Mutating a minibinder against a Leptospira STAS domain-containing protein

The target is a STAS domain-containing protein from Leptospira: MNPIQRYERFEIKRNRQSTEVTPLISSFDEVTLDELKSVLALLFYQSNLHVKINLHEIKVLPLPAAMKLISFAFDLRLKNRTLVISGASVSLKKLIQFYRMDKVILVLS

The starting minibinder is: MSRAGLWFLEVLRDALKEGLEGIRDFIRMLRENGVLAEEAIEYLREAFKALGADPDDVAEVARAFRDAMADDSPENVRRLAEAAKKALKNQ

Here is the predicted structure of the unmutated complex.
């Protein structure tokens, strides 16, 4: 088993009930957003596990990244899967609540 | 159809329910987090287009939104709130 898949800007780790993706950068530029799209597609089609995204390195969540995560959460829900956010700072949690992301994404404290 | 655009429009609609203070807080949150006015406007255009809103009303929302993002004065906030309400009336 290879629990970690390699992307330049993301670390992927698989465990029993979920796959955890961790952005290795602090913000999402255009290239990182393109790589995010590929990573989310991989996580969607390669397993039926829940998905956790660990945002502990992220300081800025631009609007396109937030919208991609919302869309992904809806796609997962159609398959009885959940998107979980962990590691978000207090200020990032405020932004997450502002976008109403917490209505479709499980945000851990 | 952009689900993301409709989702973002729902955030704006929720802000409208809280009056002018809600719109001001909405704009300030976007500004404080570095959201580009043109990014947000494109999501709103997609959403309003999907809802069949009057194109002239949508153009006014875009102008008012851009002005409020540049300067969140009470007048600019009021103008955005009124423009958004008008564009939503044909729901």
């Amino acid at each position: 088993m290879n629990p970690i898949q390699r992307y330049e800007r993301f670390e992927i780790k698989r465990n029993r009930q979920s796959t955890e993706v961790t952005p290795l950068i602090s913000s999402f530029d255009e290239v990182t957003l393109d790589e995010l799209k590929s990573v989310l597609a991989l996580l969607f089609y390669q397993s039926n596990l829940h998905v956790k995204i660990n945002l502990h390195e992220i300081k800025v969540l631009p609007l396109p990244a937030a919208m991609k995560l919302i869309s992904f959460a809806f796609d997962l829900r159609l398959k009885n899967r959940t998107l979980v956010i962990s590691g978000a700072s207090v200020s990032l949690k405020k932004l997450i609540q502002f976008y109403r992301m917490d209505k479709v994404i499980l945000v851990l404290s | 159809m952009s689900r993301a655009g409709l989702w973002f429009l729902e955030v704006l609609r929720d802000a409208l329910k809280e009056g002018l203070e809600g719109i001001r807080d909405f704009i300030r949150m976007l500004r404080e987090n570095g959201v580009l006015a043109e990014e947000a406007i494109e999501y709103l255009r997609e959403a309003f287009k999907a809802l069949g809103a009057d194109p002239d009303d949508v153009a006014e929302v875009a102008r008012a939104f851009r002005d409020a993002m540049a300067d969140d004065s009470p007048e600019n906030v009021r103008r955005l709130a009124e423009a958004a309400k008008k564009a939503l009336k044909n729901q």

Every structure described here, and every gain, loss or lack of change, is estimated by computation rather than measured.

1. The starting design is the first template, meaning the best design so far, on which each variant is built. M29→F changes a methionine in binder helix 2 that lies against target L95 and F98. The variant is predicted to bind more weakly. The phenylalanine reaches the same target residues, so the contacts do not explain the loss; perhaps a rigid ring settles less easily than methionine in this template.

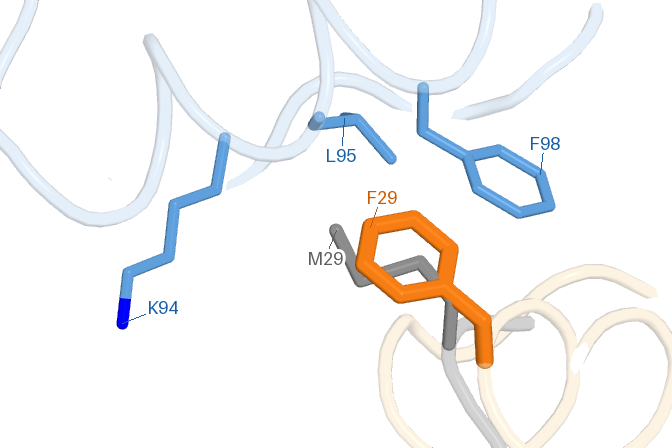
Binder M29→F beside target K94, L95 and F98, with the old side chain in gray, the new one in orange and target residues in blue. Dashes in these pictures mark polar contacts in a single prediction; the description keeps to bonds found in a majority of the models.

2. F26→P replaces a helix 2 phenylalanine that rests on target F98. The predicted loss is large, and the binder can no longer be placed reliably on the target. Proline lacks the backbone NH that a helix needs for hydrogen bonding, so it probably distorts helix 2 as well as removing an aromatic contact.

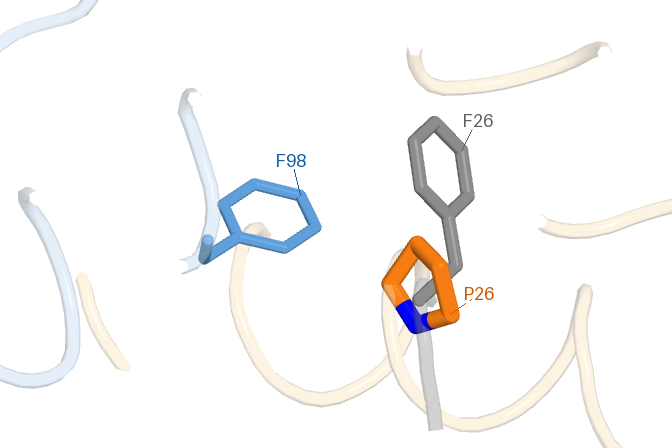
Binder F26→P next to target F98.

3. F26→M exchanges the same ring, the neighbor of target F98, for a flexible hydrophobic chain. This is computed to be unfavorable. M26 still meets F98, and binder W7 picks up target M67. Since methionine suits a helix well, the loss suggests that the shape or aromatic surface of F26 matters in its own right.

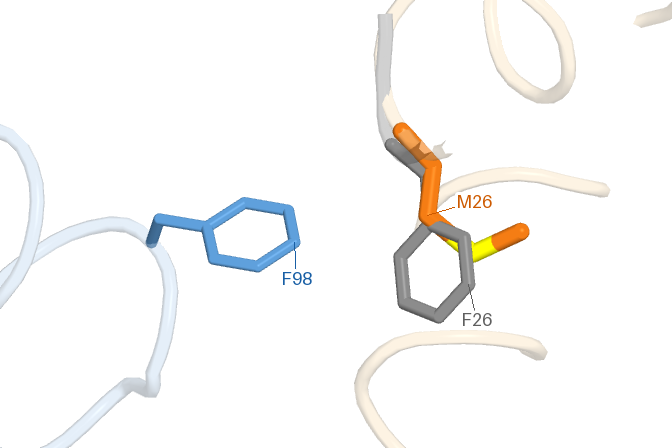
Binder F26→M next to target F98.

4. R3→F/N33→Y/E39→L alters three helices at once. In the template, R3 of helix 1 touches target F74, N33 of helix 2 touches target L95, and E39 of helix 3 touches target P64. The variant is predicted to bind far more weakly, with no dependable pose from which to read contacts. These polar side chains may serve well at the rim, lying against hydrophobic partners while keeping their tips in water, but no single mutation can be blamed.

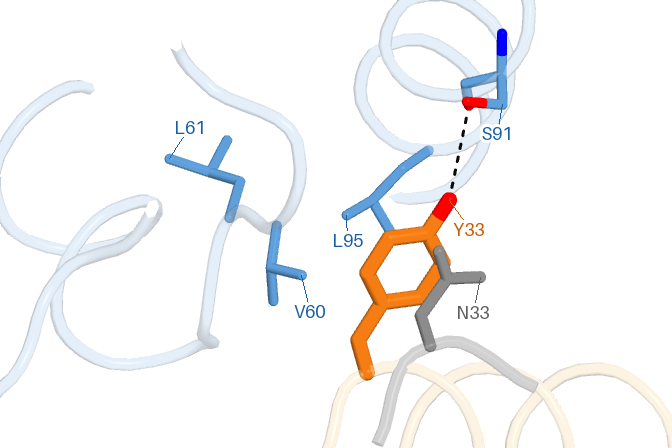
Binder N33→Y among target V60, L61, S91 and L95.

5. R3→Y/F8→Y/D14→W falls entirely within helix 1, where R3 contacts target F74, F8 contacts target L63, and D14 forms a salt bridge with target R100. The combination is computed to be strongly unfavorable, and the binder's position becomes uncertain. Tryptophan cannot keep the salt bridge, and Y8 may push a hydroxyl into a hydrophobic patch. Either could contribute, as could the loss of R3.

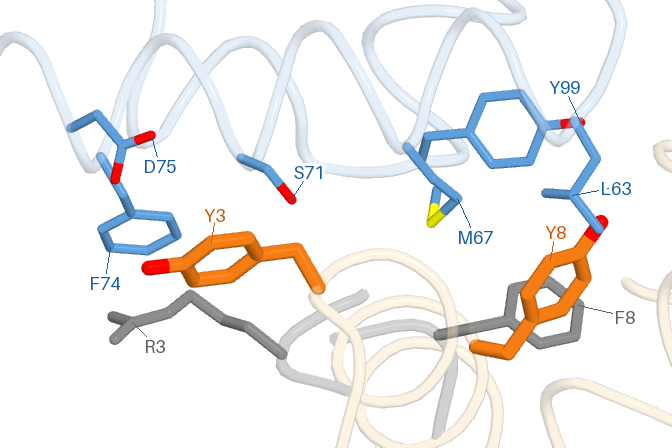
Binder R3→Y/F8→Y, laid onto the template's pose, near target L63, M67, F74 and D75.

6. M1→D changes the loop residue at the binder's N-terminus, where methionine makes no consistent contact with the target. The result is a large predicted gain, and this variant becomes the template. D1 forms a hydrogen bond with target S71. A short carboxylate is a good acceptor for a serine hydroxyl, and it probably ties down an otherwise loose end. Its negative charge may also stabilize the start of helix 1.

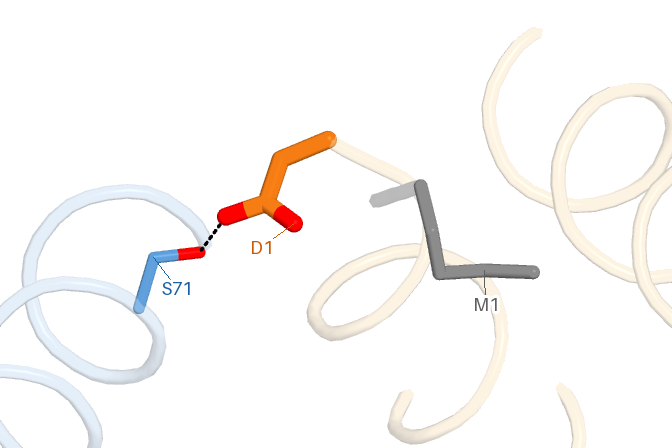
Binder M1→D beside target S71, with the old binder laid onto the new pose.

7. L30→N puts an amide in place of a helix 2 leucine that sits against target F98. Binding is predicted to be much weaker than for the new template. N30 only grazes target F98 and Y99, and neighboring binder M29 loses its contact with target L95. Asparagine is close to leucine in shape but polar, so it likely covers this aromatic surface poorly and loosens the packing around it.

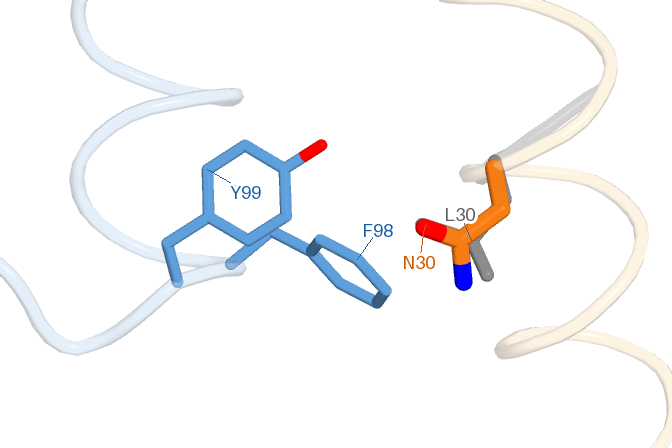
Binder L30→N facing target F98 and Y99.

8. R3→S/F26→L/Y43→L shortens three side chains. In the current template R3 forms a salt bridge with target D75, F26 lies on target F98, and Y43 of helix 3 covers target L63, P64 and M67. A large predicted loss follows, and no trustworthy complex emerges. Giving up a charge pair and two rings probably removes support from all three contacting helices, though the individual costs cannot be separated.

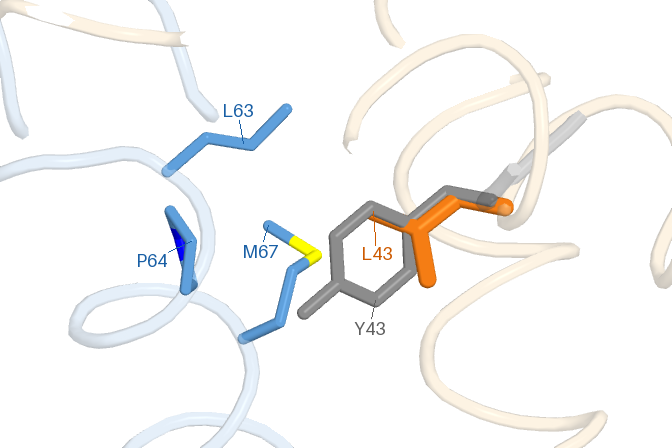
Binder Y43→L beside target L63, P64 and M67.

9. W7→V/M29→F/V35→A involves helix 1, helix 2 and the loop that follows. W7 contacts target I70, F74, R100, K103 and V104 and hydrogen bonds to the backbone of target Y99; M29 meets target L95 and F98; V35 meets target L63. The variant is predicted to bind more tightly, and all three mutations join D1 in the template. V7 retains I70, F74 and R100, F29 keeps the methionine's partners, and A35 scarcely reaches L63. Meanwhile, binder D1, A4 and F8 gain packing against target S71, I70 and M67, respectively. The smaller side chains may let helix 1 settle closer, outweighing the lost hydrogen bond. M29→F alone is unfavorable in variant 1, so it either fits better here or is carried by the other two.

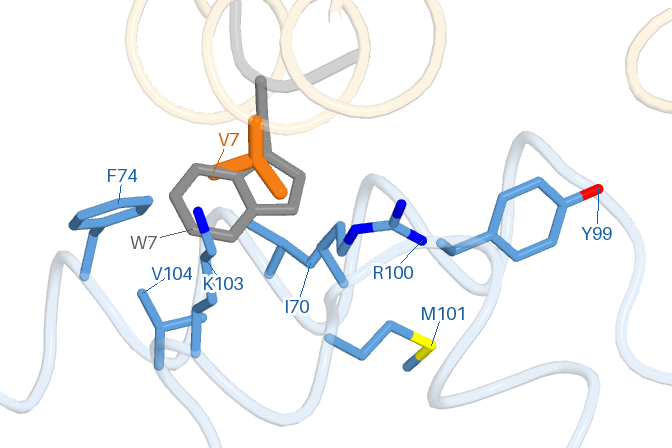
Binder W7→V among target I70, F74, Y99, R100, K103 and V104.

10. L30→N is now made in this template, where the leucine touches both target F98 and Y99. The mutation is computed to be unfavorable. N30 makes a hydrogen bond to Y99 but gives up the packing on both rings. That bond apparently does not repay the lost hydrophobic contact and the cost of taking an amide out of water.

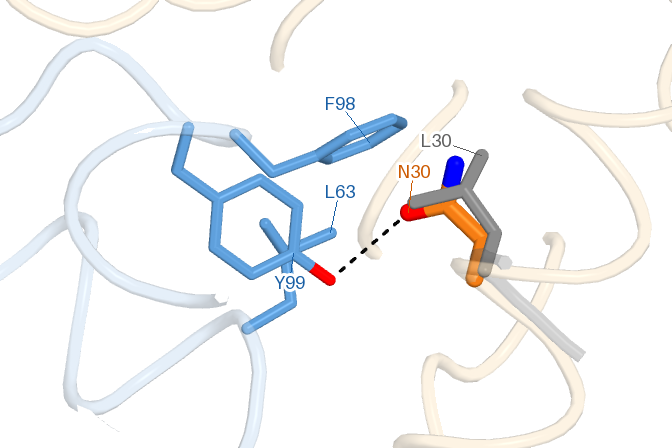
Binder L30→N near target L63, F98 and Y99.

11. F8→L/L30→N/E46→D combines that substitution with changes in helices 1 and 3. F8 nestles against target L63, M67 and Y99, L30 lies on target F98 and Y99, and E46 has no regular target partner. The predicted loss is large. L8 keeps L63 and M67 but not Y99, while N30 touches L63 and hydrogen bonds to Y99; D46 still has no partner. The wider interface shifts too: binder L36 and A40 gain target P64 and L63, binder V7 and Y43 lose target R100 and L63, and binder D1 approaches the like charge of target D75. Because this fares worse than L30→N alone, the missing F8 ring is a plausible extra cost, although E46→D cannot be excluded.

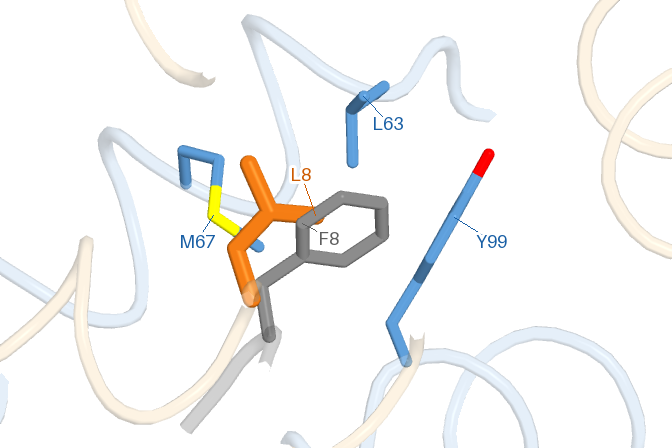
Binder F8→L against target L63, M67 and Y99.

12. F8→L/L30→N/Y43→H changes the same two neighbors of target Y99, along with the helix 3 tyrosine that rests on target L63 and M67. This variant is predicted to bind much more weakly. L8 again falls short of Y99, N30 hydrogen bonds to it, and H43 keeps M67 while trading L63 for target P64. Binder F29 loses target L95, binder N33 finds target V60, and binder D1 again nears target D75. The resemblance to variant 11 suggests that F8 and L30 together help set how the binder sits around Y99.

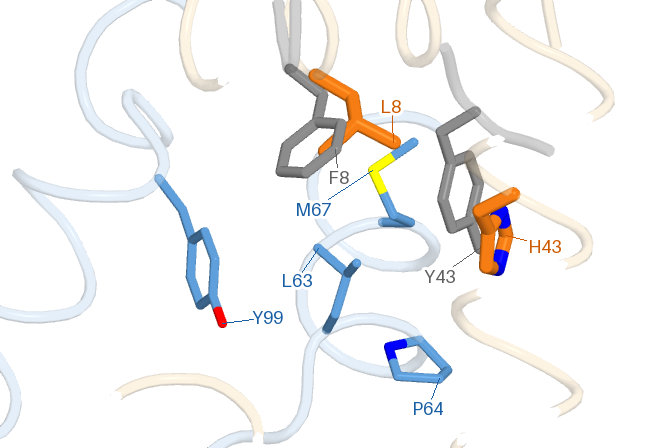
Binder F8→L/Y43→H with target L63, P64, M67 and Y99.

13. L30→N/Y43→H/F65→V replaces the leucine on target F98 and Y99, the tyrosine on target L63 and M67, and a helix 4 phenylalanine with no lasting target contact. The set is computed to be unfavorable. N30 merely brushes the two rings, H43 holds only M67, V65 stays out of the interface, and binder F26 loses F98. Thinner hydrophobic packing is the likely cause. The loss is milder than in variant 12, which fits a benefit from keeping F8, though the variants also differ at binder position 65.

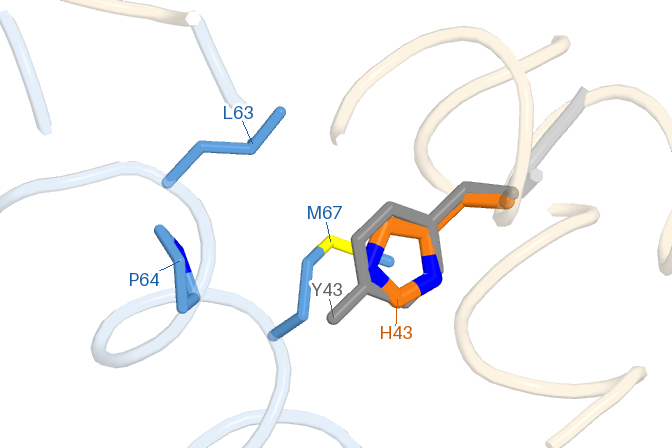
Binder Y43→H beside target L63, P64 and M67.

14. D1→E adds a methylene to the N-terminal aspartate, which both hydrogen bonds to target S71 and fits against it. Weaker binding is predicted. E1 preserves the hydrogen bond but not the packing. With the charge unchanged, length is the probable explanation: glutamate is more flexible and may hold the binder less snugly against the serine.

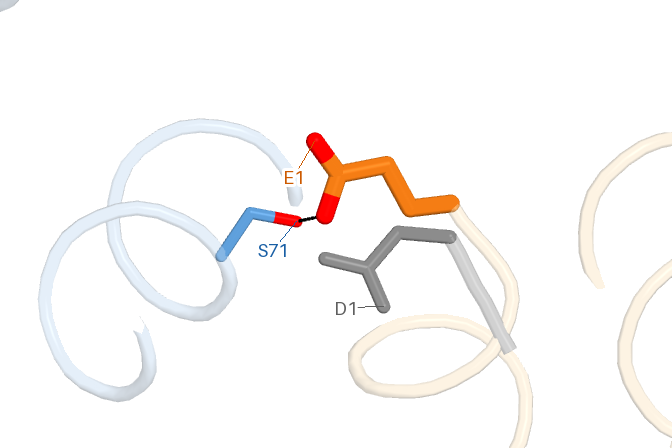
Binder D1→E beside target S71.

15. D1→L/V7→K/N33→H changes the aspartate bonded to target S71, the valine against target I70, F74 and R100, and the asparagine on target L95. The outcome is a large predicted loss, with no convincing placement of the binder. A leucine side chain cannot hydrogen bond to S71, and lysine would bring positive charge to a partly hydrophobic site beside target R100 and K103. Both are plausible costs, while the share of H33 is unknown.

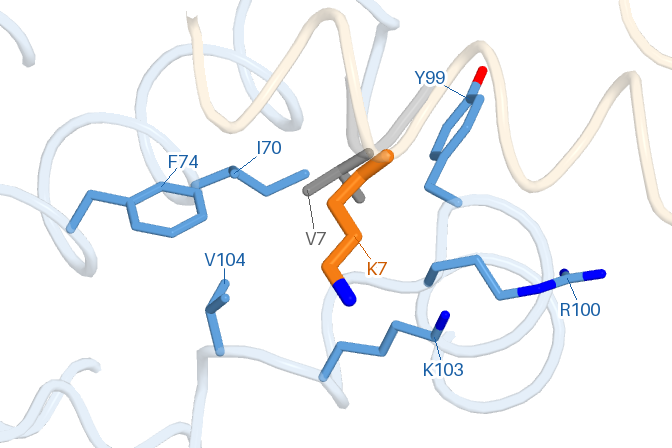
Binder V7→K, laid onto the template's pose, among target I70, F74, R100 and K103.

16. R3→N/F29→W/L30→W replaces an arginine that lies on target F74 and pairs with target D75, together with adjacent helix 2 residues that cover target L95, F98 and Y99. It is computed to be highly unfavorable, and the modelled pose is too uncertain to interpret. Two neighboring tryptophans may overcrowd this face, and asparagine cannot form the salt bridge, but neither effect is isolated.

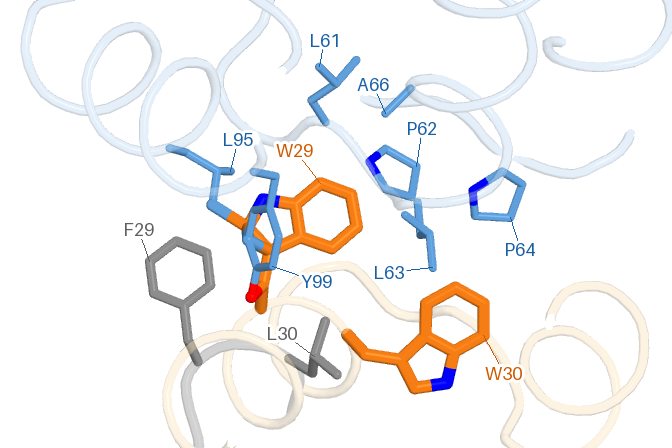
Binder F29→W/L30→W near target L61, L63, P64, L95 and Y99.

The best design is variant 9, which carries M1→D/W7→V/M29→F/V35→A. It is predicted to bind far more tightly than the starting design, and its interface is modelled with confidence.

Its sequence is: DSRAGLVFLEVLRDALKEGLEGIRDFIRFLRENGALAEEAIEYLREAFKALGADPDDVAEVARAFRDAMADDSPENVRRLAEAAKKALKNQ

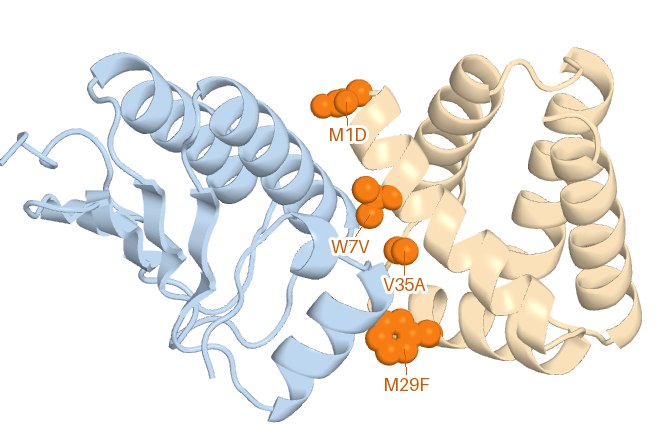
The final complex, with the target in pale blue, the binder in pale orange and the side chains that differ from the start as orange spheres.

Against this target, the predictions favor a hydrophobic center with well-matched polar contacts around it. In the center, binder F8 covers target L63, M67 and Y99, binder V11 and L30 cover target F98 and Y99, and binder F26 and F29 meet F98, with F29 also reaching target L95. Single mutations support phenylalanine at binder position 26 and a nonpolar residue such as leucine at 30. The case for rings at binder positions 8 and 43, both on target L63 and M67, rests on combined mutations. So does the case for a compact valine at 7, facing target I70 and F74, alongside F29 and A35.

At the rim, the clearest predicted preference is for aspartate at binder position 1, bonded to target S71. The final model also has salt bridges from binder R3, E10 and D14 to target D75, K103 and R100, respectively, while binder N33 and E39 lie against target L95 and P64; none of these is tested alone. The predictions argue against proline within helix 2 and against trading packing on target F98 and Y99 for a hydrogen bond. Less specifically, they disfavor replacing several polar rim residues with hydrophobic ones, or adding several bulky rings at once.